Nanobody design against ferrous iron transport protein A

The target is ferrous iron transport protein A from Bacillota.

Target sequence: MSSDVFLNQLKPGEEAVLIKISDTISTARRLAELGFLPGTKITCVLSKKSGETSAFDLRGTMIALRKEDSSQIAIHLLEGDNCRHDH

Starting nanobody, numbered sequentially along the chain: DVQLVESGGGSVQAGGSLRLSCAASGKTSSIKVMGWFRQAPGKEREGVAAGWISIGRTYYADSVKGRFTVSLDNAENTVYLQMNSLKPEDTALYYCAASNNEFINFNDPNDYDYWGQGTQVTVSS

All structures and binding outcomes described here are computed, not measured.

Round 1 takes the starting nanobody as the reference and substitutes I55→R in CDR2 and N105→K and F106→R in CDR3. I55 rests against target V45 and L46, N105 against target T61, and F106 against target G60, with which it shares a backbone hydrogen bond. The variant is predicted to bind more weakly and is dropped. It has no reliable pose. Three new positive charges may suit these uncharged contacts poorly, but their effects cannot be separated.

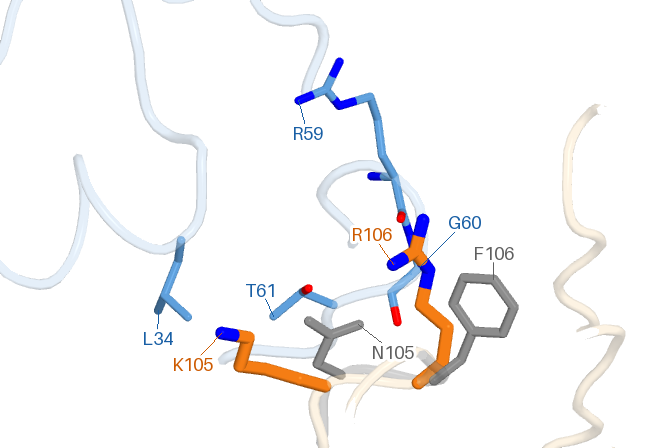
F106→R and N105→K overlaid on the reference pose near target L34, R59, G60 and T61, with old side chains gray, new ones orange and target residues blue. Throughout, dashed lines are the polar contacts of just the one model drawn; only those that persist from model to model count as bonds in the text.

Round 2 tries F103→I at a CDR3 ring that lies against target M62, I63 and A64. This is predicted to destabilize the complex, so F103 stays. The variant cannot be placed with confidence. Isoleucine is also hydrophobic, which suggests that the ring's size or shape matters.

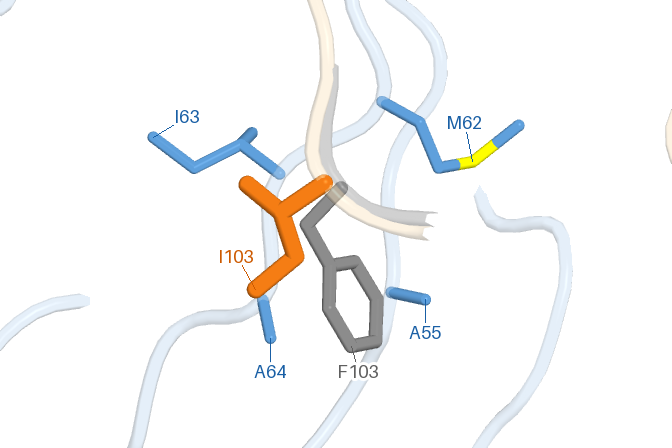
F103→I overlaid on the reference pose beside target A55, M62, I63 and A64.

In round 3, R57→L replaces a CDR2 arginine that contacts target T43 and V45 and forms a salt bridge with target D57. The substitution is predicted to be harmful and is discarded. No dependable pose emerges, but losing the charge pair is a likely cause.

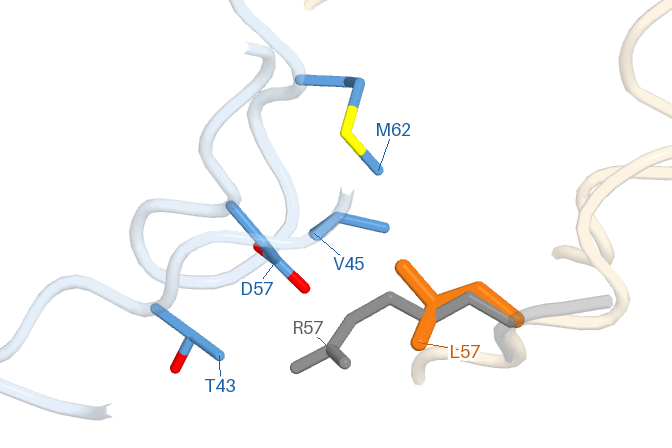
R57→L overlaid on the reference pose near target T43, V45 and D57.

Round 4 makes N105→G, removing the CDR3 side chain that meets target T61. The variant is predicted to bind more tightly and becomes the reference. G105 only grazes target M62, I63 and A64, and the pose shifts. Binder Y59 leaves target R59, gains contact with target D57 and T61, and hydrogen bonds to that aspartate, while binder F103 moves off target M62 and I63. Glycine's small size and flexibility may let the loop settle differently along the target strand.

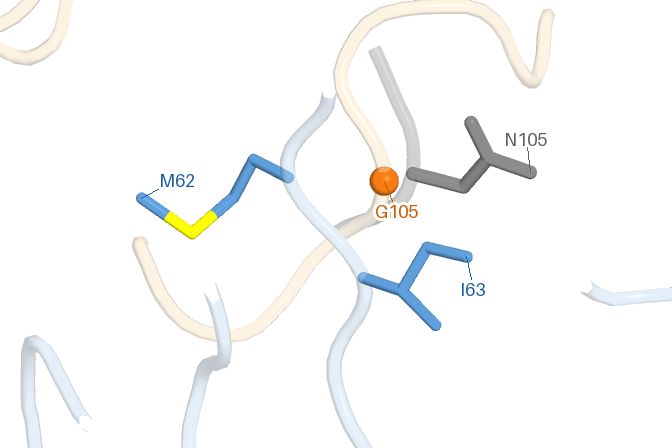
N105→G near target M62 and I63, with the previous binder overlaid on the new pose.

Round 5 introduces N101→D at a CDR3 position with no consistent target contact. It is predicted to stabilize the complex and is carried forward. D101 makes no consistent contact either, and binder F106 loses a contact with target T61. The contacts do not explain the gain.

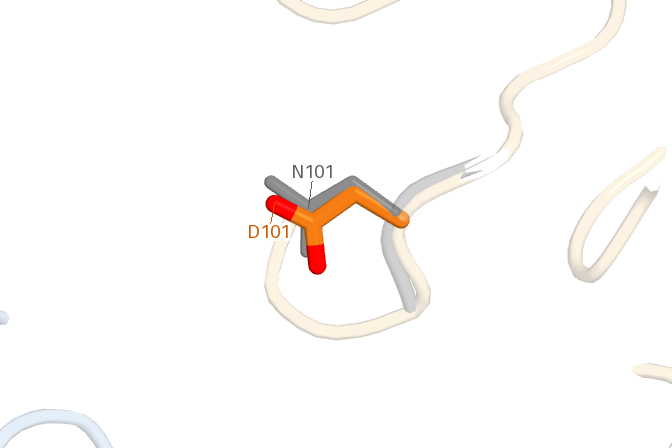
N101→D, with no target residue close enough to draw.

In round 6, I104→G removes a CDR3 side chain at a position that lightly brushes target M62, I63 and A64. Weaker binding is predicted, and I104 is retained. G104 still skims target M62 and A64, while binder F103 gains target A55 and binder F106 regains target T61. However, F106 loses the backbone hydrogen bond it makes to target M62 in the reference. Glycine here may leave the loop too loose to pair well with the strand.

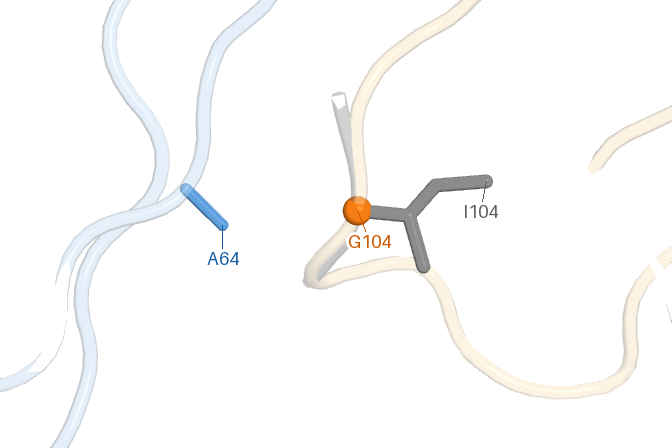
I104→G beside target A64.

Round 7 tests E102→V, where the CDR3 glutamate leans on target L46. The substitution is predicted to be very harmful and is not kept. Valine still touches L46, and binder F106 again meets target T61, but binder I55 loses target V45. A short, branched side chain may disturb the neighboring packing, or the lost charge may matter.

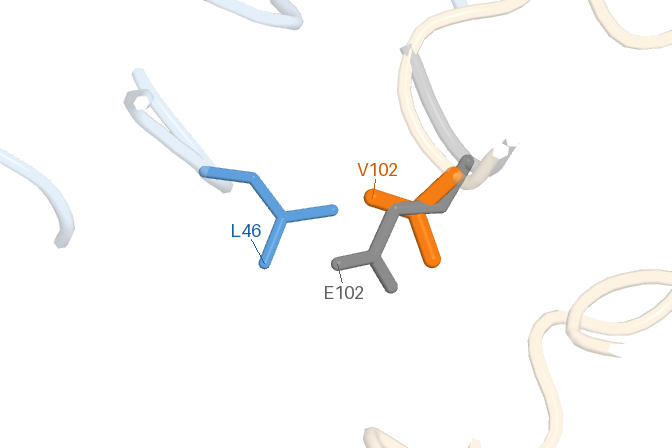
E102→V beside target L46.

Round 8 makes W52→V in CDR2, where tryptophan sits against target M62. This is predicted to destabilize the complex, leaving the reference unchanged. Valine keeps the M62 contact and binder F106 picks up target T61, but binder Y59 loses its hydrogen bond to target D57. In this sequence context, the smaller side chain may support its neighbors less well.

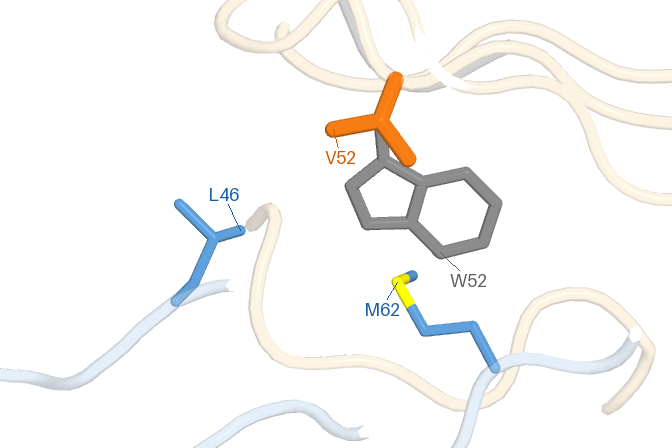
W52→V near target L46 and M62.

Round 9 combines W52→V, I55→Y and G105→L. In the reference, W52 touches target M62, I55 touches target V45 and L46, and G105 grazes target M62 through A64. The variant is predicted to bind much more weakly and is set aside. Its pose is uncertain. Added bulk at 55 or 105 could crowd the interface, though neither substitution is tested alone.

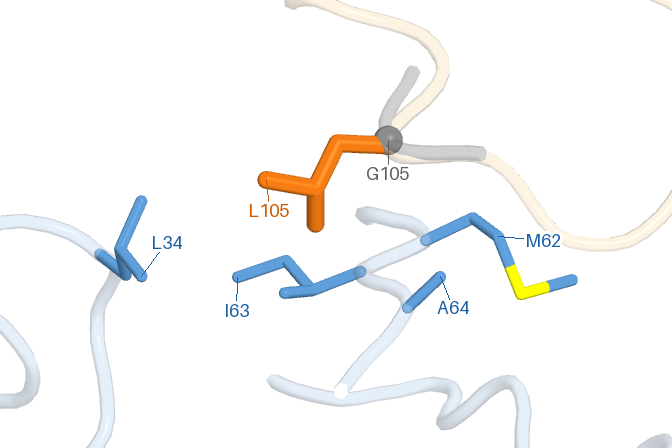
G105→L overlaid on the reference pose near target L34, M62, I63 and A64.

Round 10 brings together Y59→N, I104→Y and G105→S. Y59 in CDR2 hydrogen bonds to target D57 and also lies against target G60, T61 and M62, while the two CDR3 residues skim target M62 through A64. The set is predicted to destabilize the complex severely and is dropped. With no trustworthy pose, both the lost ring at 59 and crowding in CDR3 remain possible causes.

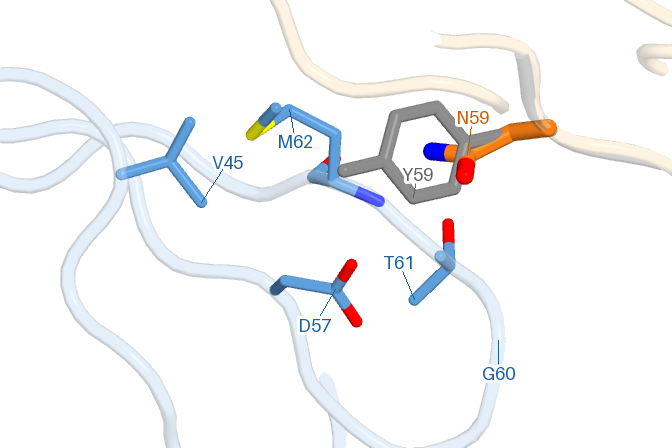
Y59→N overlaid on the reference pose near target D57, G60, T61 and M62.

In round 11, I55→G removes the side chain that covers target V45 and L46. Much weaker binding is predicted, so I55 stays. The variant has no reliable placement. Glycine probably leaves this hydrophobic patch uncovered and may also loosen CDR2.

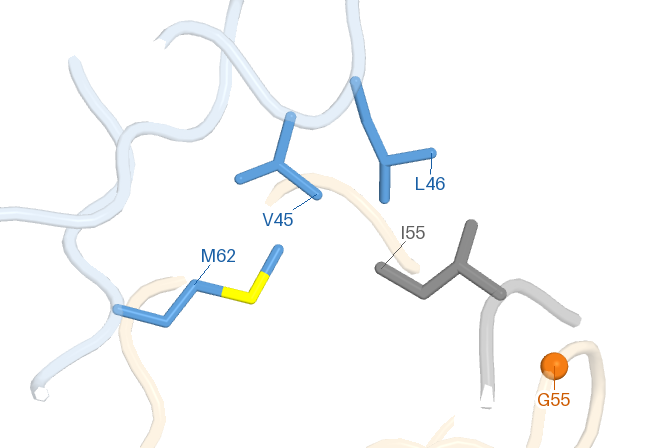
I55→G near target V45, L46 and M62.

Round 12 applies W52→V, I53→R and F106→L. W52 and F106 both rest on target M62, F106 also bonds to its backbone, and I53 in CDR2 has no consistent target contact. Together the substitutions are predicted to be helpful, and all three enter the reference. V52 and L106 preserve those M62 interactions, and R53 finds no steady partner. Binder N107 gains a hydrogen bond to target T61, while binder Y59 loses target G60. Since W52→V alone is predicted to be harmful, one or both companions apparently compensate for it, perhaps by changing the fit around M62.

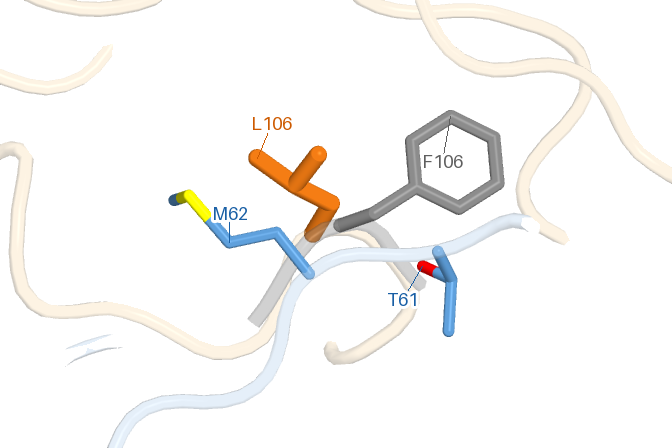
F106→L beside target T61 and M62.

Round 13 tries F103→D, at a ring that now nestles among target L46, S47, K48, T53 and S54. The substitution is predicted to destabilize the complex greatly and is discarded. No clear pose results. Even with target K48 nearby, a small charged group probably cannot replace the ring's broad packing and is costly to bury.

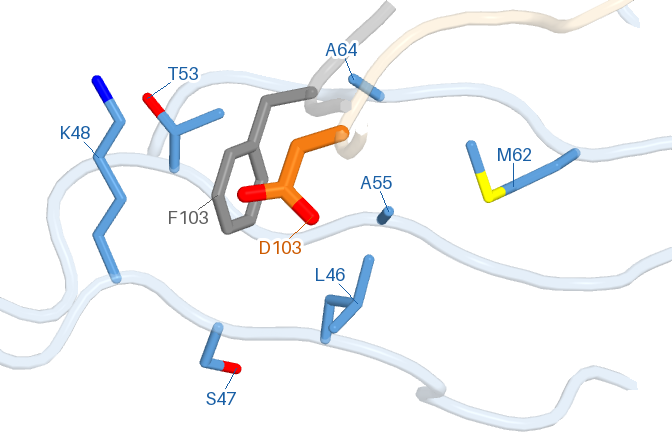
F103→D overlaid on the reference pose near target L46, S47, K48 and T53.

Round 14 combines I55→M, L106→W and N107→T. I55 covers target V45 and L46, L106 contacts target M62 and bonds to its backbone, and N107 hydrogen bonds to target T61. The combination is predicted to be very harmful, and the reference stands. The new contacts are uncertain. Tryptophan may be too large, threonine too short or methionine a poorer fit, but none can be singled out.

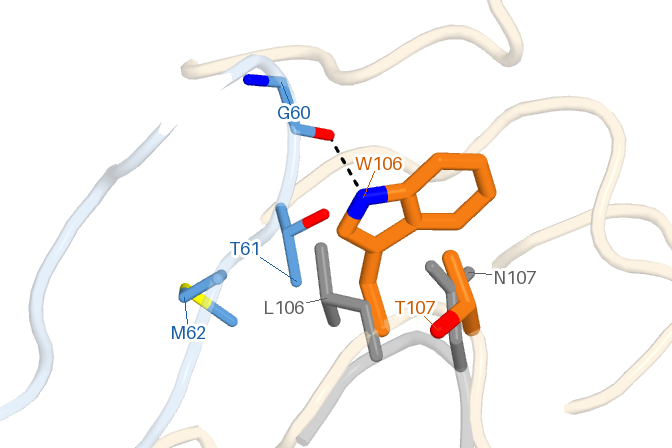
L106→W and N107→T near target G60, T61 and M62.

In round 15, Y59→S replaces the ring lying across target D57, T61 and M62. The variant is predicted to bind far more weakly, so Y59 remains. Its pose is unresolved. Serine keeps a hydroxyl, which suggests that tyrosine's reach and aromatic surface are what count.

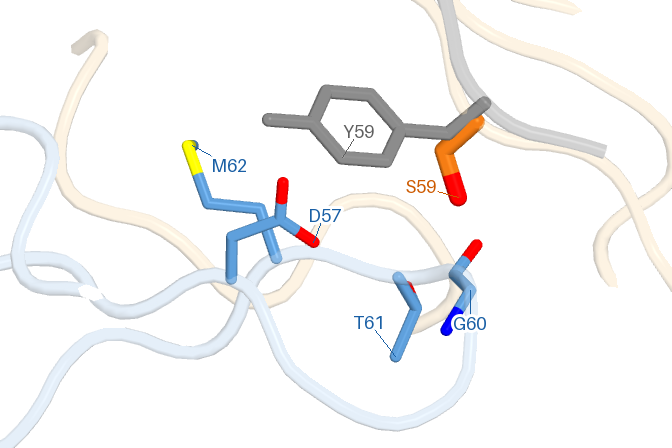
Y59→S overlaid on the reference pose near target D57, T61 and M62.

Round 16 makes S54→D, I55→A and F103→Y. Binder S54 in CDR2 brushes target L46, I55 meets target V45 and L46, and F103 sits among target L46 through K48, T53 and S54. These substitutions are predicted to destabilize the complex strongly and are not adopted. No dependable pose separates their effects. Alanine may cover too little, while the new charge or hydroxyl may be hard to accommodate near target L46.

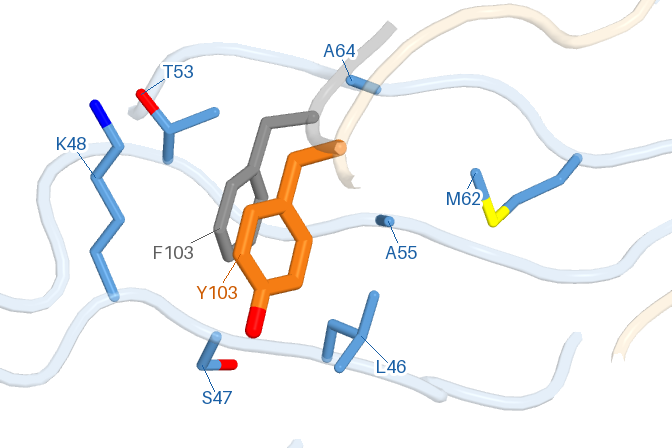
F103→Y overlaid on the reference pose near target L46, S47, K48 and T53.

The best design overall comes from round 12. It carries W52→V, I53→R, N101→D, N105→G and F106→L, and is predicted to bind much more tightly than the starting nanobody.

Final sequence: DVQLVESGGGSVQAGGSLRLSCAASGKTSSIKVMGWFRQAPGKEREGVAAGVRSIGRTYYADSVKGRFTVSLDNAENTVYLQMNSLKPEDTALYYCAASNDEFIGLNDPNDYDYWGQGTQVTVSS

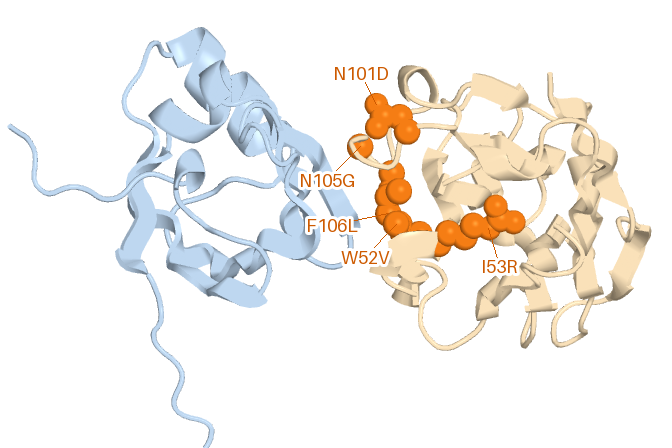
The final complex, with the target pale blue, the binder pale orange and side chains that differ from the start shown as orange spheres.

Against this target, the predictions favor a CDR2 with hydrophobic I55 over target V45 and L46, positive R57 paired with target D57, and aromatic Y59 across target D57, T61 and M62. In CDR3 they favor glutamate over valine at 102, beside target L46, and a phenyl ring at 103 among target L46 through K48, T53 and S54. Binder I104 and L106 make backbone hydrogen bonds to target A64 and M62, with glycine favored between them, and N107 adds a hydrogen bond to target T61. Binder D101 is favored without a steady contact, while V52, R53 and L106 are supported only as a group. The predictions argue against shrinking the side chains at binder positions 55, 59 and 103, removing the salt bridge, or placing a second glycine at 104.